# Fitting a helical minibinder to ADP-ribose pyrophosphatase

How can a small helical protein cover a surface that is greasy in some places, polar in others and charged at its rim? That was the problem posed by this site on ADP-ribose pyrophosphatase from Eubacteriales, where hydrophobic strands and helices lay beside loops with exposed backbone groups. Every structure and outcome here was predicted by modelling, and none was checked by experiment.

Target sequence: MKKVEEKVMYKGKWISLKETTYKTENGDEVKWESIERTNTNKSVVIVSKLVPSNRYLFIKQYRPAIDNYIIGFPAGLVEGENLEEEALRELREETGYKGKIKGISPVINSNAALLTDTVRVVSAEIDENDEENLNPKQQLEAEEEIEVILVKRDDVKAFLLEEQKKGTAMGIGPWYIFCGLDNF

Starting binder, 68 residues: SEELRQQIEQVAEMIEQLTEQLEDLMEQAQNTSDEQERMQLMAQANMASMMILLGWMAYLILKDELDN

A model of the two together, with the target as the first chain:
């Protein structure tokens, strides 16, 4: 495969639609549409747990693209130079909680056929007895509407089912991890 | 526990298999001139990449549960 050319088909404030022309192994020229962000394509998704209560942290957030609220994990764009610090800052801003990194995934292309976005999954532990976690306060942007929801590990499946009954959209992560690991 | 270790191993194997599948699907999609075939392969590649992401979330959650 060899890229021949690339052009911007539409450039918005936050995203660009691109068309890449390349040659296949058979010598054919094909055009491939993709979406990239105007500033950074790097992101984190933060899976966090409060100890000692063993509660997982979810967010319920309005998403204009689907005109609905969705249950998911905290997530945000990063520059990537200091991933751990950036992830913990994102967690703090969206939820008010101070966390500690427990694990980090490799770089993942979350939608490689369409998006240039990459994701790192970060697991974080929140010490609920830490003074800074006793009265967490979010620092949301004006366009963000995020509700923090804490759920004991054993109650997560029931929580997700109840939200589904209310018509809340389900983030793919929470559902497949906490319901899918018990057999679809 | 042993059950958690077994689950972690199963998830790690799933991630590996999905990674190989994604590479194969992307290669096929990039080498076809048939627009309909490419769109179907792209959809399958996107599903595989999403499942890899889910796999890593599950892996990290299970590892954390094992440590506690």
């Amino acid at each position: 495969m060899k890229k021949v050319e690339e052009k911007v088909m539409y450039k918005g404030k936050w995203i660009s639609l691109k068309e890449t022309t390349y040659k296949t192994e058979n010598g054919d020229e094909v055009k491939w549409e993709s979406i990239e962000r105007t500033n950074t394509n790097k992101s984190v998704v933060i899976v966090s747990k409060l100890v000692p209560s063993n509660r997982y942290l979810f967010i319920k957030q309005y998403r204009p693209a689907i005109d609905n609220y969705i249950i998911g994990f905290p997530a945000g764009l990063v520059e990537g130079e200091n991933l751990e610090e950036e992830a913990l800052r994102e967690l703090r801003e969206e939820t008010g909680y101070k966390g500690k990194i427990k694990g980090i995934s490799p770089v993942i292309n979350s939608n490689a056929a369409l998006l240039t976005d990459t994701v790192r999954v970060v697991s974080a532990e929140i010490d609920e007895n830490d003074e800074e976690n006793l009265n967490p306060k979010q620092q949301l942007e004006a366009e963000e509407e995020i509700e923090v929801i804490l759920v004991k590990r054993d109650d997560v499946k029931a929580f997700l089912l109840e939200e589904q009954k209310k018509g809340t959209a389900m983030g793919i992560g929470p559902w497949y991890i906490f319901c899918g690991l018990d057999n679809f | 526990s042993e059950e958690l270790r077994q689950q972690i191993e199963q998830v790690a194997e799933m991630i590996e298999q999905l990674t190989e599948q994604l590479e194969d699907l992307m290669e096929q999609a990039q080498n076809t001139s048939d627009e309909q075939e490419r769109m179907q392969l792209m959809a399958q590649a996107n599903m595989a990449s999403m499942m890899i992401l889910l796999g890593w979330m599950a892996y990290l959650i299970l590892k954390d549960e094992l440590d506690n």

The binder's second helix supplied most of the contacts, with help from the first. Each mutant was built on, and compared with, the best design so far, which we will call the template.

## 1. Met26Val and Ser33Asp

With Met26Val and Ser33Asp, the modelled interaction became much weaker, and the template was kept. The binder's Met26, in the first helix, had rested on target Ala113, whereas the shorter valine found no steady partner. In the binder's loop, Ser33 had hydrogen-bonded to target Asp28. Aspartate bonded to target Asn26 instead, but brought its negative charge close to that of Asp28. Lost packing and repulsion could both have contributed.

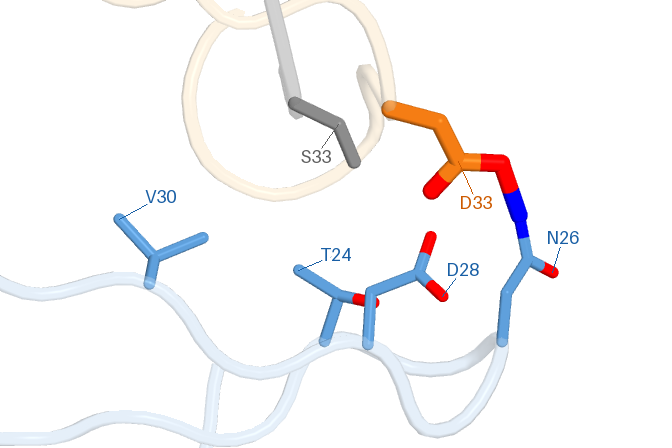
Ser33Asp near target Thr24, Asn26, Asp28 and Val30, with the old side chain gray, the new one orange and target residues blue. The close-ups each come from a single predicted structure, whose polar contacts are dashed; the text goes by what most predictions agree on, which may be fewer bonds.

## 2. Arg38Lys and Leu53Gln

The mutant carrying Arg38Lys and Leu53Gln, both in the second helix, scored below the template and was dropped. Arginine had lain against target Val30 and Trp32. Lysine kept Trp32 and hydrogen-bonded to target Tyr22 and the Lys31 backbone, but left Val30. Leucine had touched target Ile108 and Val119, and glutamine retained only Val119. A polar amide may have been awkward on that greasy patch, though the two effects were not separated.

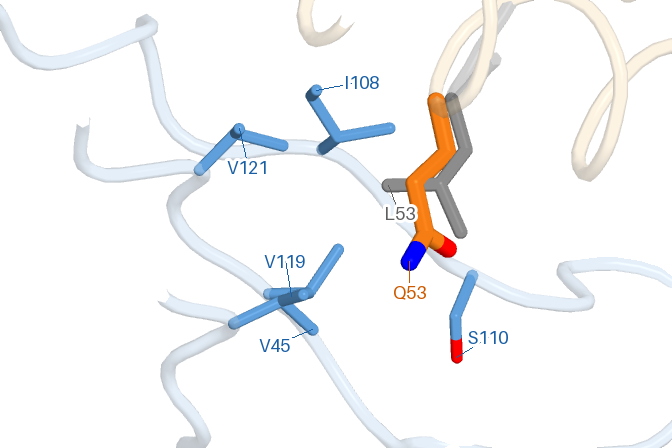
Leu53Gln among target Val45, Ile108, Ser110, Val119 and Val121.

## 3. Trp56Asn and Leu62Met

Trp56Asn together with Leu62Met weakened the modelled interaction, so neither was retained. The binder's broad tryptophan ring had covered target Ser105, Pro106 and Ile108, and the small asparagine no longer reached the proline. Near the end of the second helix, methionine lost leucine's contact with target Leu181. Reduced nonpolar coverage was a plausible cause.

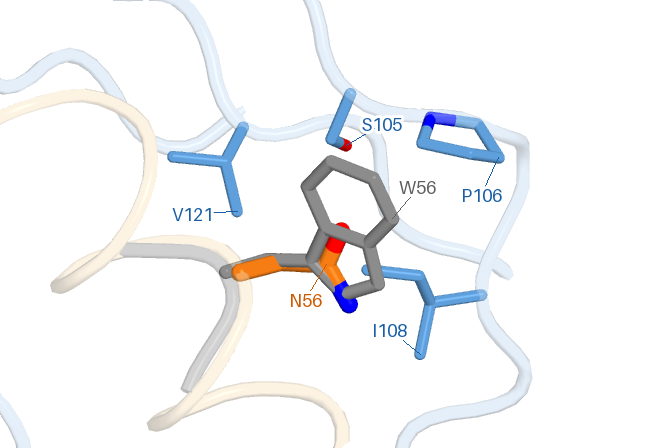
Trp56Asn beside target Ser105, Pro106, Ile108 and Val121.

## 4. Gln30Met

Gln30Met scored above the template and took its place. In the first helix, glutamine had touched only target Met1. Methionine also packed against target Tyr22 and Trp32, while its backbone hydrogen-bonded to Tyr22. Because this replacement came alone, the credit was its own, probably because a flexible, nonpolar side chain suited those aromatic rings.

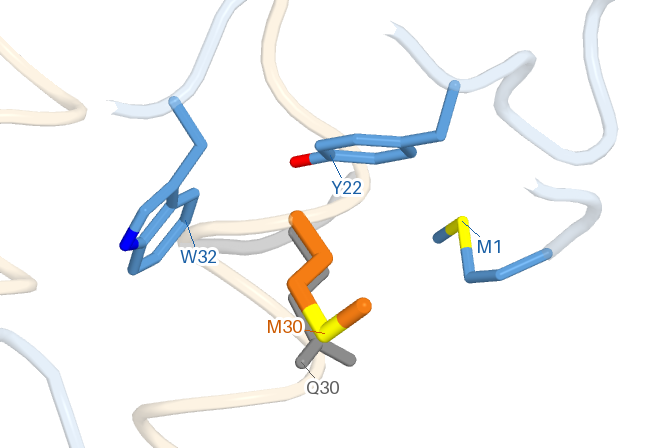
Gln30Met with target Met1, Tyr22 and Trp32.

## 5. Met42Lys and Leu54Ala

The modelled interaction grew stronger with Met42Lys and Leu54Ala, and this mutant became the template. Lysine lay against target Trp32 and Ala113 as methionine had, presumably using its hydrocarbon stem. Alanine preserved leucine's contacts with Ile172 and Tyr176 on a target helix. Elsewhere, binder Ser49 settled against target Ser110 and Asn111, while other contacts came and went. Less bulk may have let the helix seat differently, but the contacts gave no clear explanation.

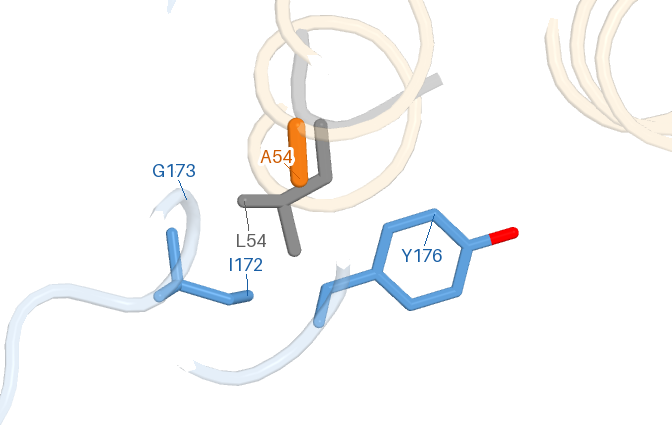
Leu54Ala facing target Ile172, Gly173 and Tyr176.

## 6. Met50Arg and Gly55Asn

Next came Met50Arg and Gly55Asn, which scored above the template and were both carried forward. In the middle of the second helix, methionine had only grazed the target, whereas arginine packed against target Asn111 and Ile172. Glycine had hardly reached target Tyr176, but asparagine both leaned on it and hydrogen-bonded to it. Binder Gln7 and Ser49 also gained bonds to the target backbone. Turning marginal positions into real contacts probably helped, although neither replacement was tested alone.

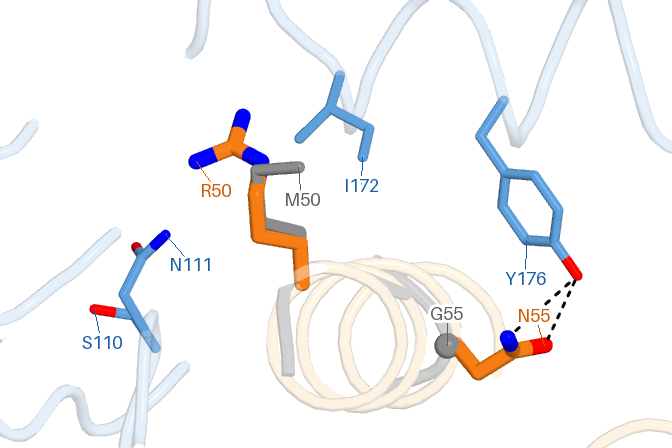
Met50Arg and Gly55Asn near target Ser110, Asn111, Ile172 and Tyr176.

## 7. Leu62Trp

Leu62Trp left the modelled interaction essentially unchanged and was not adopted. In this template, the leucine rested on target Phe184. Tryptophan instead packed against target Ile177 and hydrogen-bonded to its backbone, while binder Met51 and Ala54 lost touch with target Tyr176. The larger ring seemed to exchange one set of contacts for another.

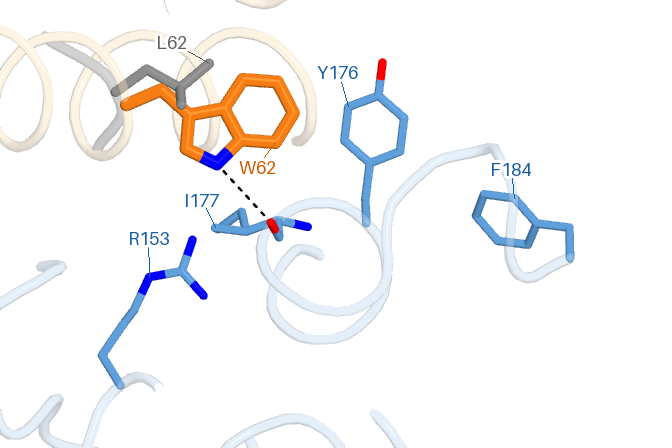
Leu62Trp among target Arg153, Tyr176, Ile177 and Phe184.

## 8. Met14Arg and Leu53Thr

Combining Met14Arg with Leu53Thr gave a mutant that scored level with the template, which stayed. From the first helix, arginine hydrogen-bonded to target Tyr176, where methionine had lacked a steady partner. Threonine merely brushed target Ile108 and Val119, on which leucine had packed. Either a gain offset a loss, or neither mattered much.

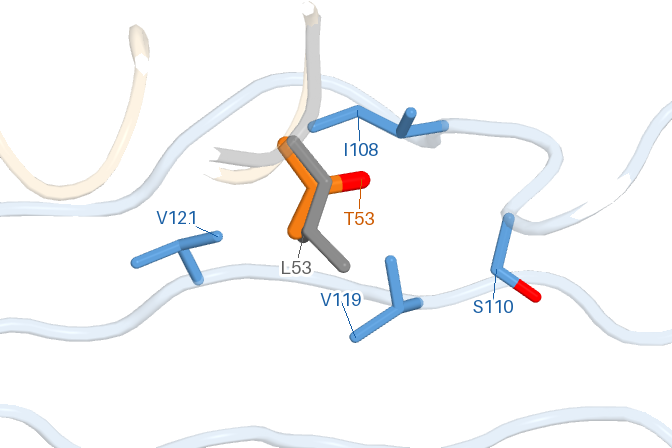
Leu53Thr beside target Ile108, Ser110, Val119 and Val121.

## 9. Leu53Thr and Glu65Asp

Pairing Leu53Thr with Glu65Asp made no appreciable difference to the modelled interaction, and both were set aside. Threonine again made only glancing contact. At the end of the second helix, glutamate had hydrogen-bonded to target Tyr56 and formed a salt bridge with target Arg153. The shorter aspartate gave up the tyrosine but bridged to both Arg153 and target Lys49, apparently an even trade.

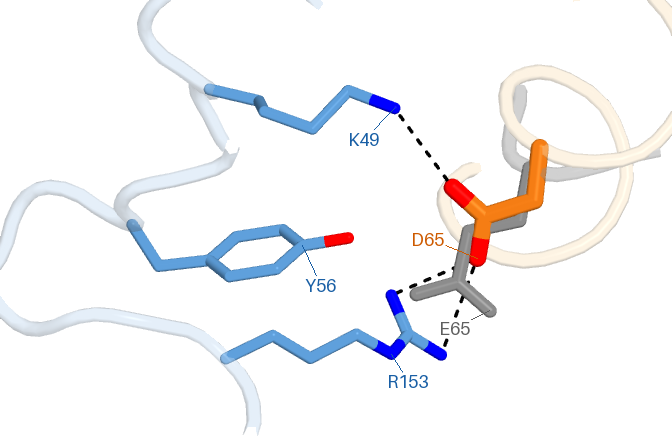
Glu65Asp with target Lys49, Tyr56 and Arg153.

## 10. Asn46Gly and Leu53Thr

The Asn46Gly and Leu53Thr mutant scored about the same as the template and did not displace it. The binder's asparagine had hydrogen-bonded to the target loop's backbone at Ala112, Ala113 and Leu114. Glycine lost all of this, and threonine again loosened the packing on target Ile108 and Val119. Binder Met51 and Ile52 picked up contacts with target Ile172 and Ile108, respectively, yet the contacts did not really explain such tolerance.

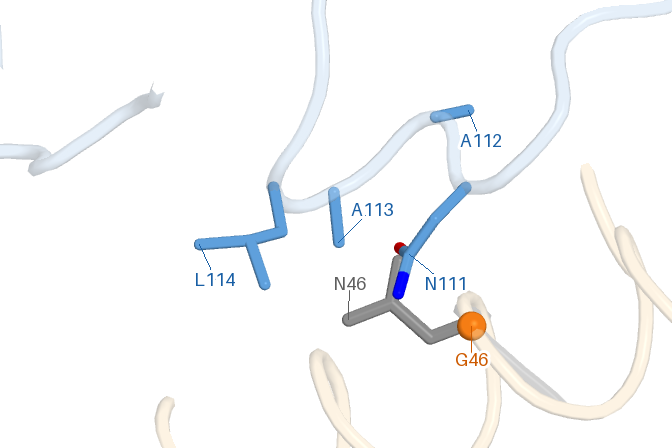
Asn46Gly beside target Asn111, Ala112, Ala113 and Leu114.

## 11. Met51Ala and Glu65Gln

With Met51Ala and Glu65Gln, the modelled interaction held steady, so the template remained. Alanine gave up methionine's contact with target Tyr176. Glutamine kept the hydrogen bond to target Tyr56 but, being neutral, lost the salt bridge to target Arg153. Neither lost contact appeared essential, perhaps in the latter case because water weakens exposed charge pairs.

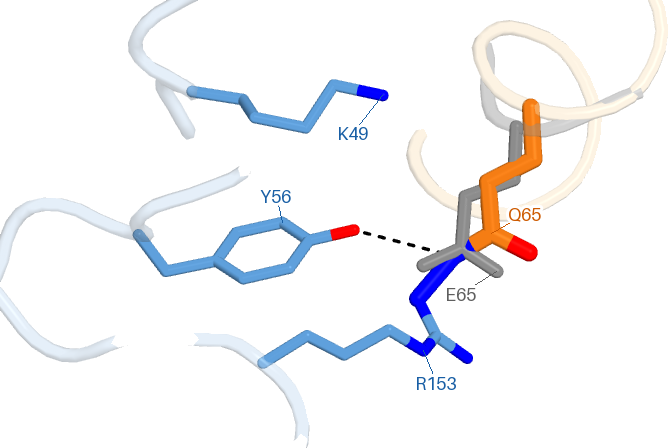
Glu65Gln with target Lys49, Tyr56 and Arg153.

## 12. Arg38Tyr and Asn46Phe

Arg38Tyr and Asn46Phe together scored below the template and were discarded. Tyrosine kept target Trp32 and bonded to the target's Lys31 backbone but, like lysine earlier, lost target Val30. Phenylalanine touched target Asn111 and could not make asparagine's hydrogen bonds. Since glycine had been tolerated there, those missing bonds were an unlikely sole cause. A bulky ring against the loop, or the loss of the arginine, seemed more plausible.

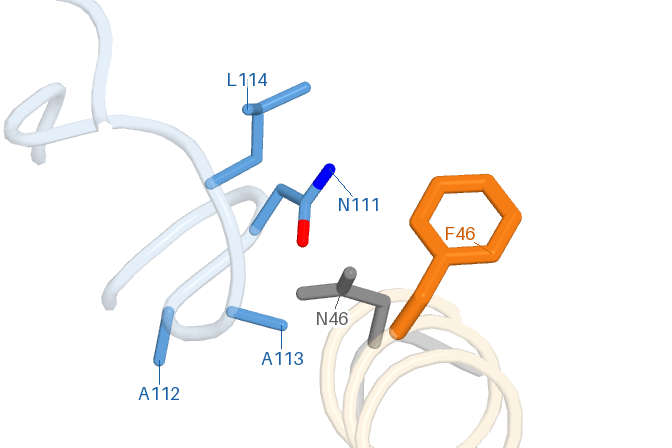
Asn46Phe against target Asn111, Ala112, Ala113 and Leu114.

## 13. Met14Arg

On its own, Met14Arg left the modelled interaction much as it was, and it was not kept. Arginine again replaced a largely idle methionine and hydrogen-bonded to target Tyr176, with no evident benefit. This suggested that in mutant 8 it had not been masking any real cost of Leu53Thr.

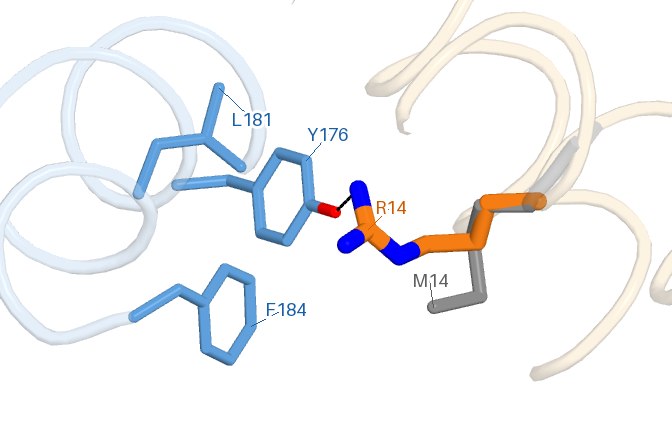
Met14Arg near target Tyr176, Leu181 and Phe184.

## 14. Lys42Glu and Met51Ser

The template stayed in place after Lys42Glu and Met51Ser, which scored on a par with it. Despite its opposite charge, glutamate packed on target Trp32 and Ala113 just as lysine had, hinting that the stem mattered more than the tip. Serine, like alanine before it, let go of target Tyr176 without an obvious penalty.

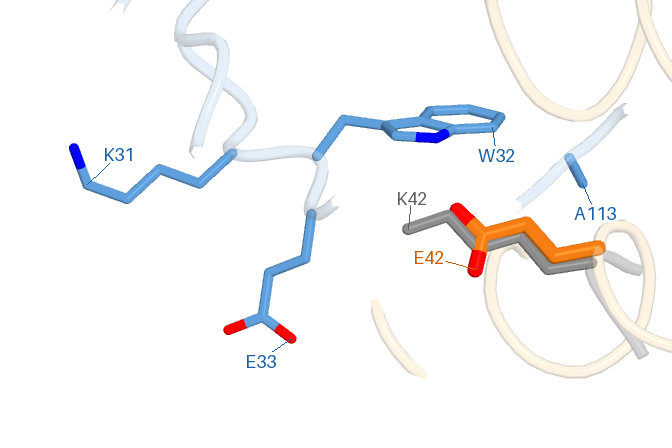
Lys42Glu among target Lys31, Trp32, Glu33 and Ala113.

## 15. Met57Ile and Leu62Met

Met57Ile with Leu62Met produced neither a stronger nor a weaker modelled interaction, and the template stood. The binder's Met57 had reached target Val45, Val47, Phe73 and Val121. The shorter, branched isoleucine retained only Val121 and added target Gly173. At position 62, methionine kept target Phe184 and gained Ile177, which may have compensated. Its acceptance here pointed toward Trp56Asn as the liability in mutant 3, although the templates differed.

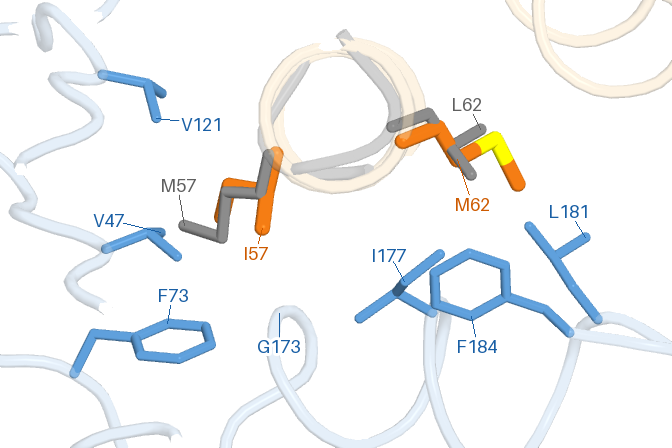
Met57Ile and Leu62Met with target Val47, Phe73, Val121, Gly173, Ile177, Leu181 and Phe184.

## 16. Met26Glu and Ser49Asn

Introducing Met26Glu and Ser49Asn made the modelled interaction weaker, and the mutant was dropped. Methionine had packed against target Trp32, Ala112 and Ala113, whereas glutamate only skimmed Ala112. Asparagine kept serine's hydrogen bond to the backbone of target Asn109 but lost the one to Ala112. Binder Asn46 also shed bonds to that loop. As in mutant 1, removing Met26 accompanied a decline, suggesting that its nonpolar reach mattered, though it was never replaced alone.

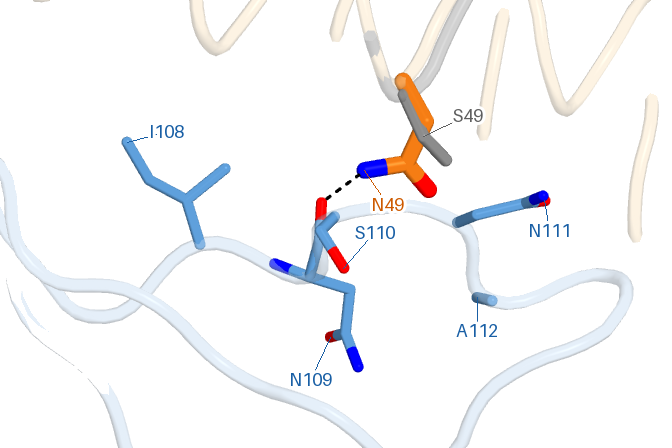
Ser49Asn along target Ile108, Asn109, Ser110, Asn111 and Ala112.

## 17. Leu22Arg and Leu53Val

Leu22Arg and Leu53Val scored alongside the template and were not taken up. In the first helix, arginine traded leucine's packing on target Ala112 for a hydrogen bond to the backbone of target Asn109, a bond that binder Ser49 lost. Valine maintained contact with target Ile108 and Val119 and added Ser110, so a smaller hydrophobic residue seemed sufficient there.

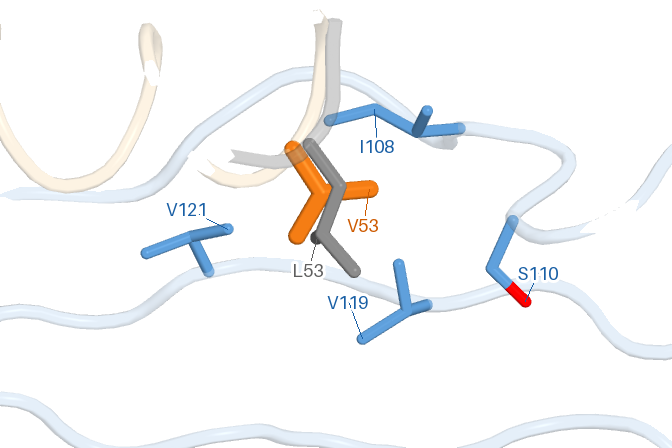
Leu53Val among target Ile108, Ser110, Val119 and Val121.

## What this target wanted from a binder

The best design overall was mutant 6, carrying Gln30Met, Met42Lys, Met50Arg, Leu54Ala and Gly55Asn. It scored far above the starting binder, and its interface was predicted with confidence.

Its sequence: SEELRQQIEQVAEMIEQLTEQLEDLMEQAMNTSDEQERMQLKAQANMASRMILANWMAYLILKDELDN

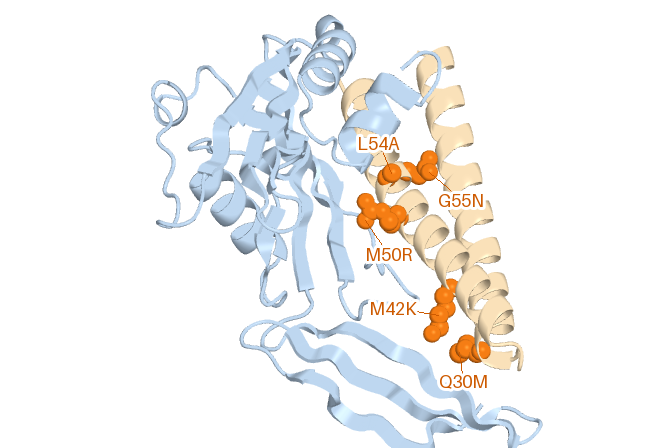
The whole final complex, with the target pale blue, the binder pale orange and side chains that differ from the start as orange spheres.

The predictions favored long side chains around target Trp32 and Ala113: methionine at binder positions 26 and 30, arginine at 38, and a hydrocarbon stem at 42, with either charge. Only the benefit of Met30 was isolated. Binder Asn46 and Ser49 supplied compact polar groups for the target loop's backbone, although Asn46 could be spared. Facing target Ile172 and Tyr176, the favored combination was the binder's long Arg50, small Ala54 and hydrogen-bonding Asn55.

Binder Trp56, Met57, Leu60 and Ile61 carried the hydrophobic center of the modelled interface, with isoleucine also accepted at 57. At the rim, binder Asp64 and Glu65 met target Lys49 and Arg153, though position 65 did not need its charge. Binder positions 14, 51 and 62 were forgiving, and 53 accepted valine or threonine.

With the caution that each came in a paired replacement, the predictions argued against removing the binder's Met26, Arg38 or Trp56, placing an acid beside target Asp28, and using a bulky ring at binder position 46, asparagine at 49 or glutamine at 53.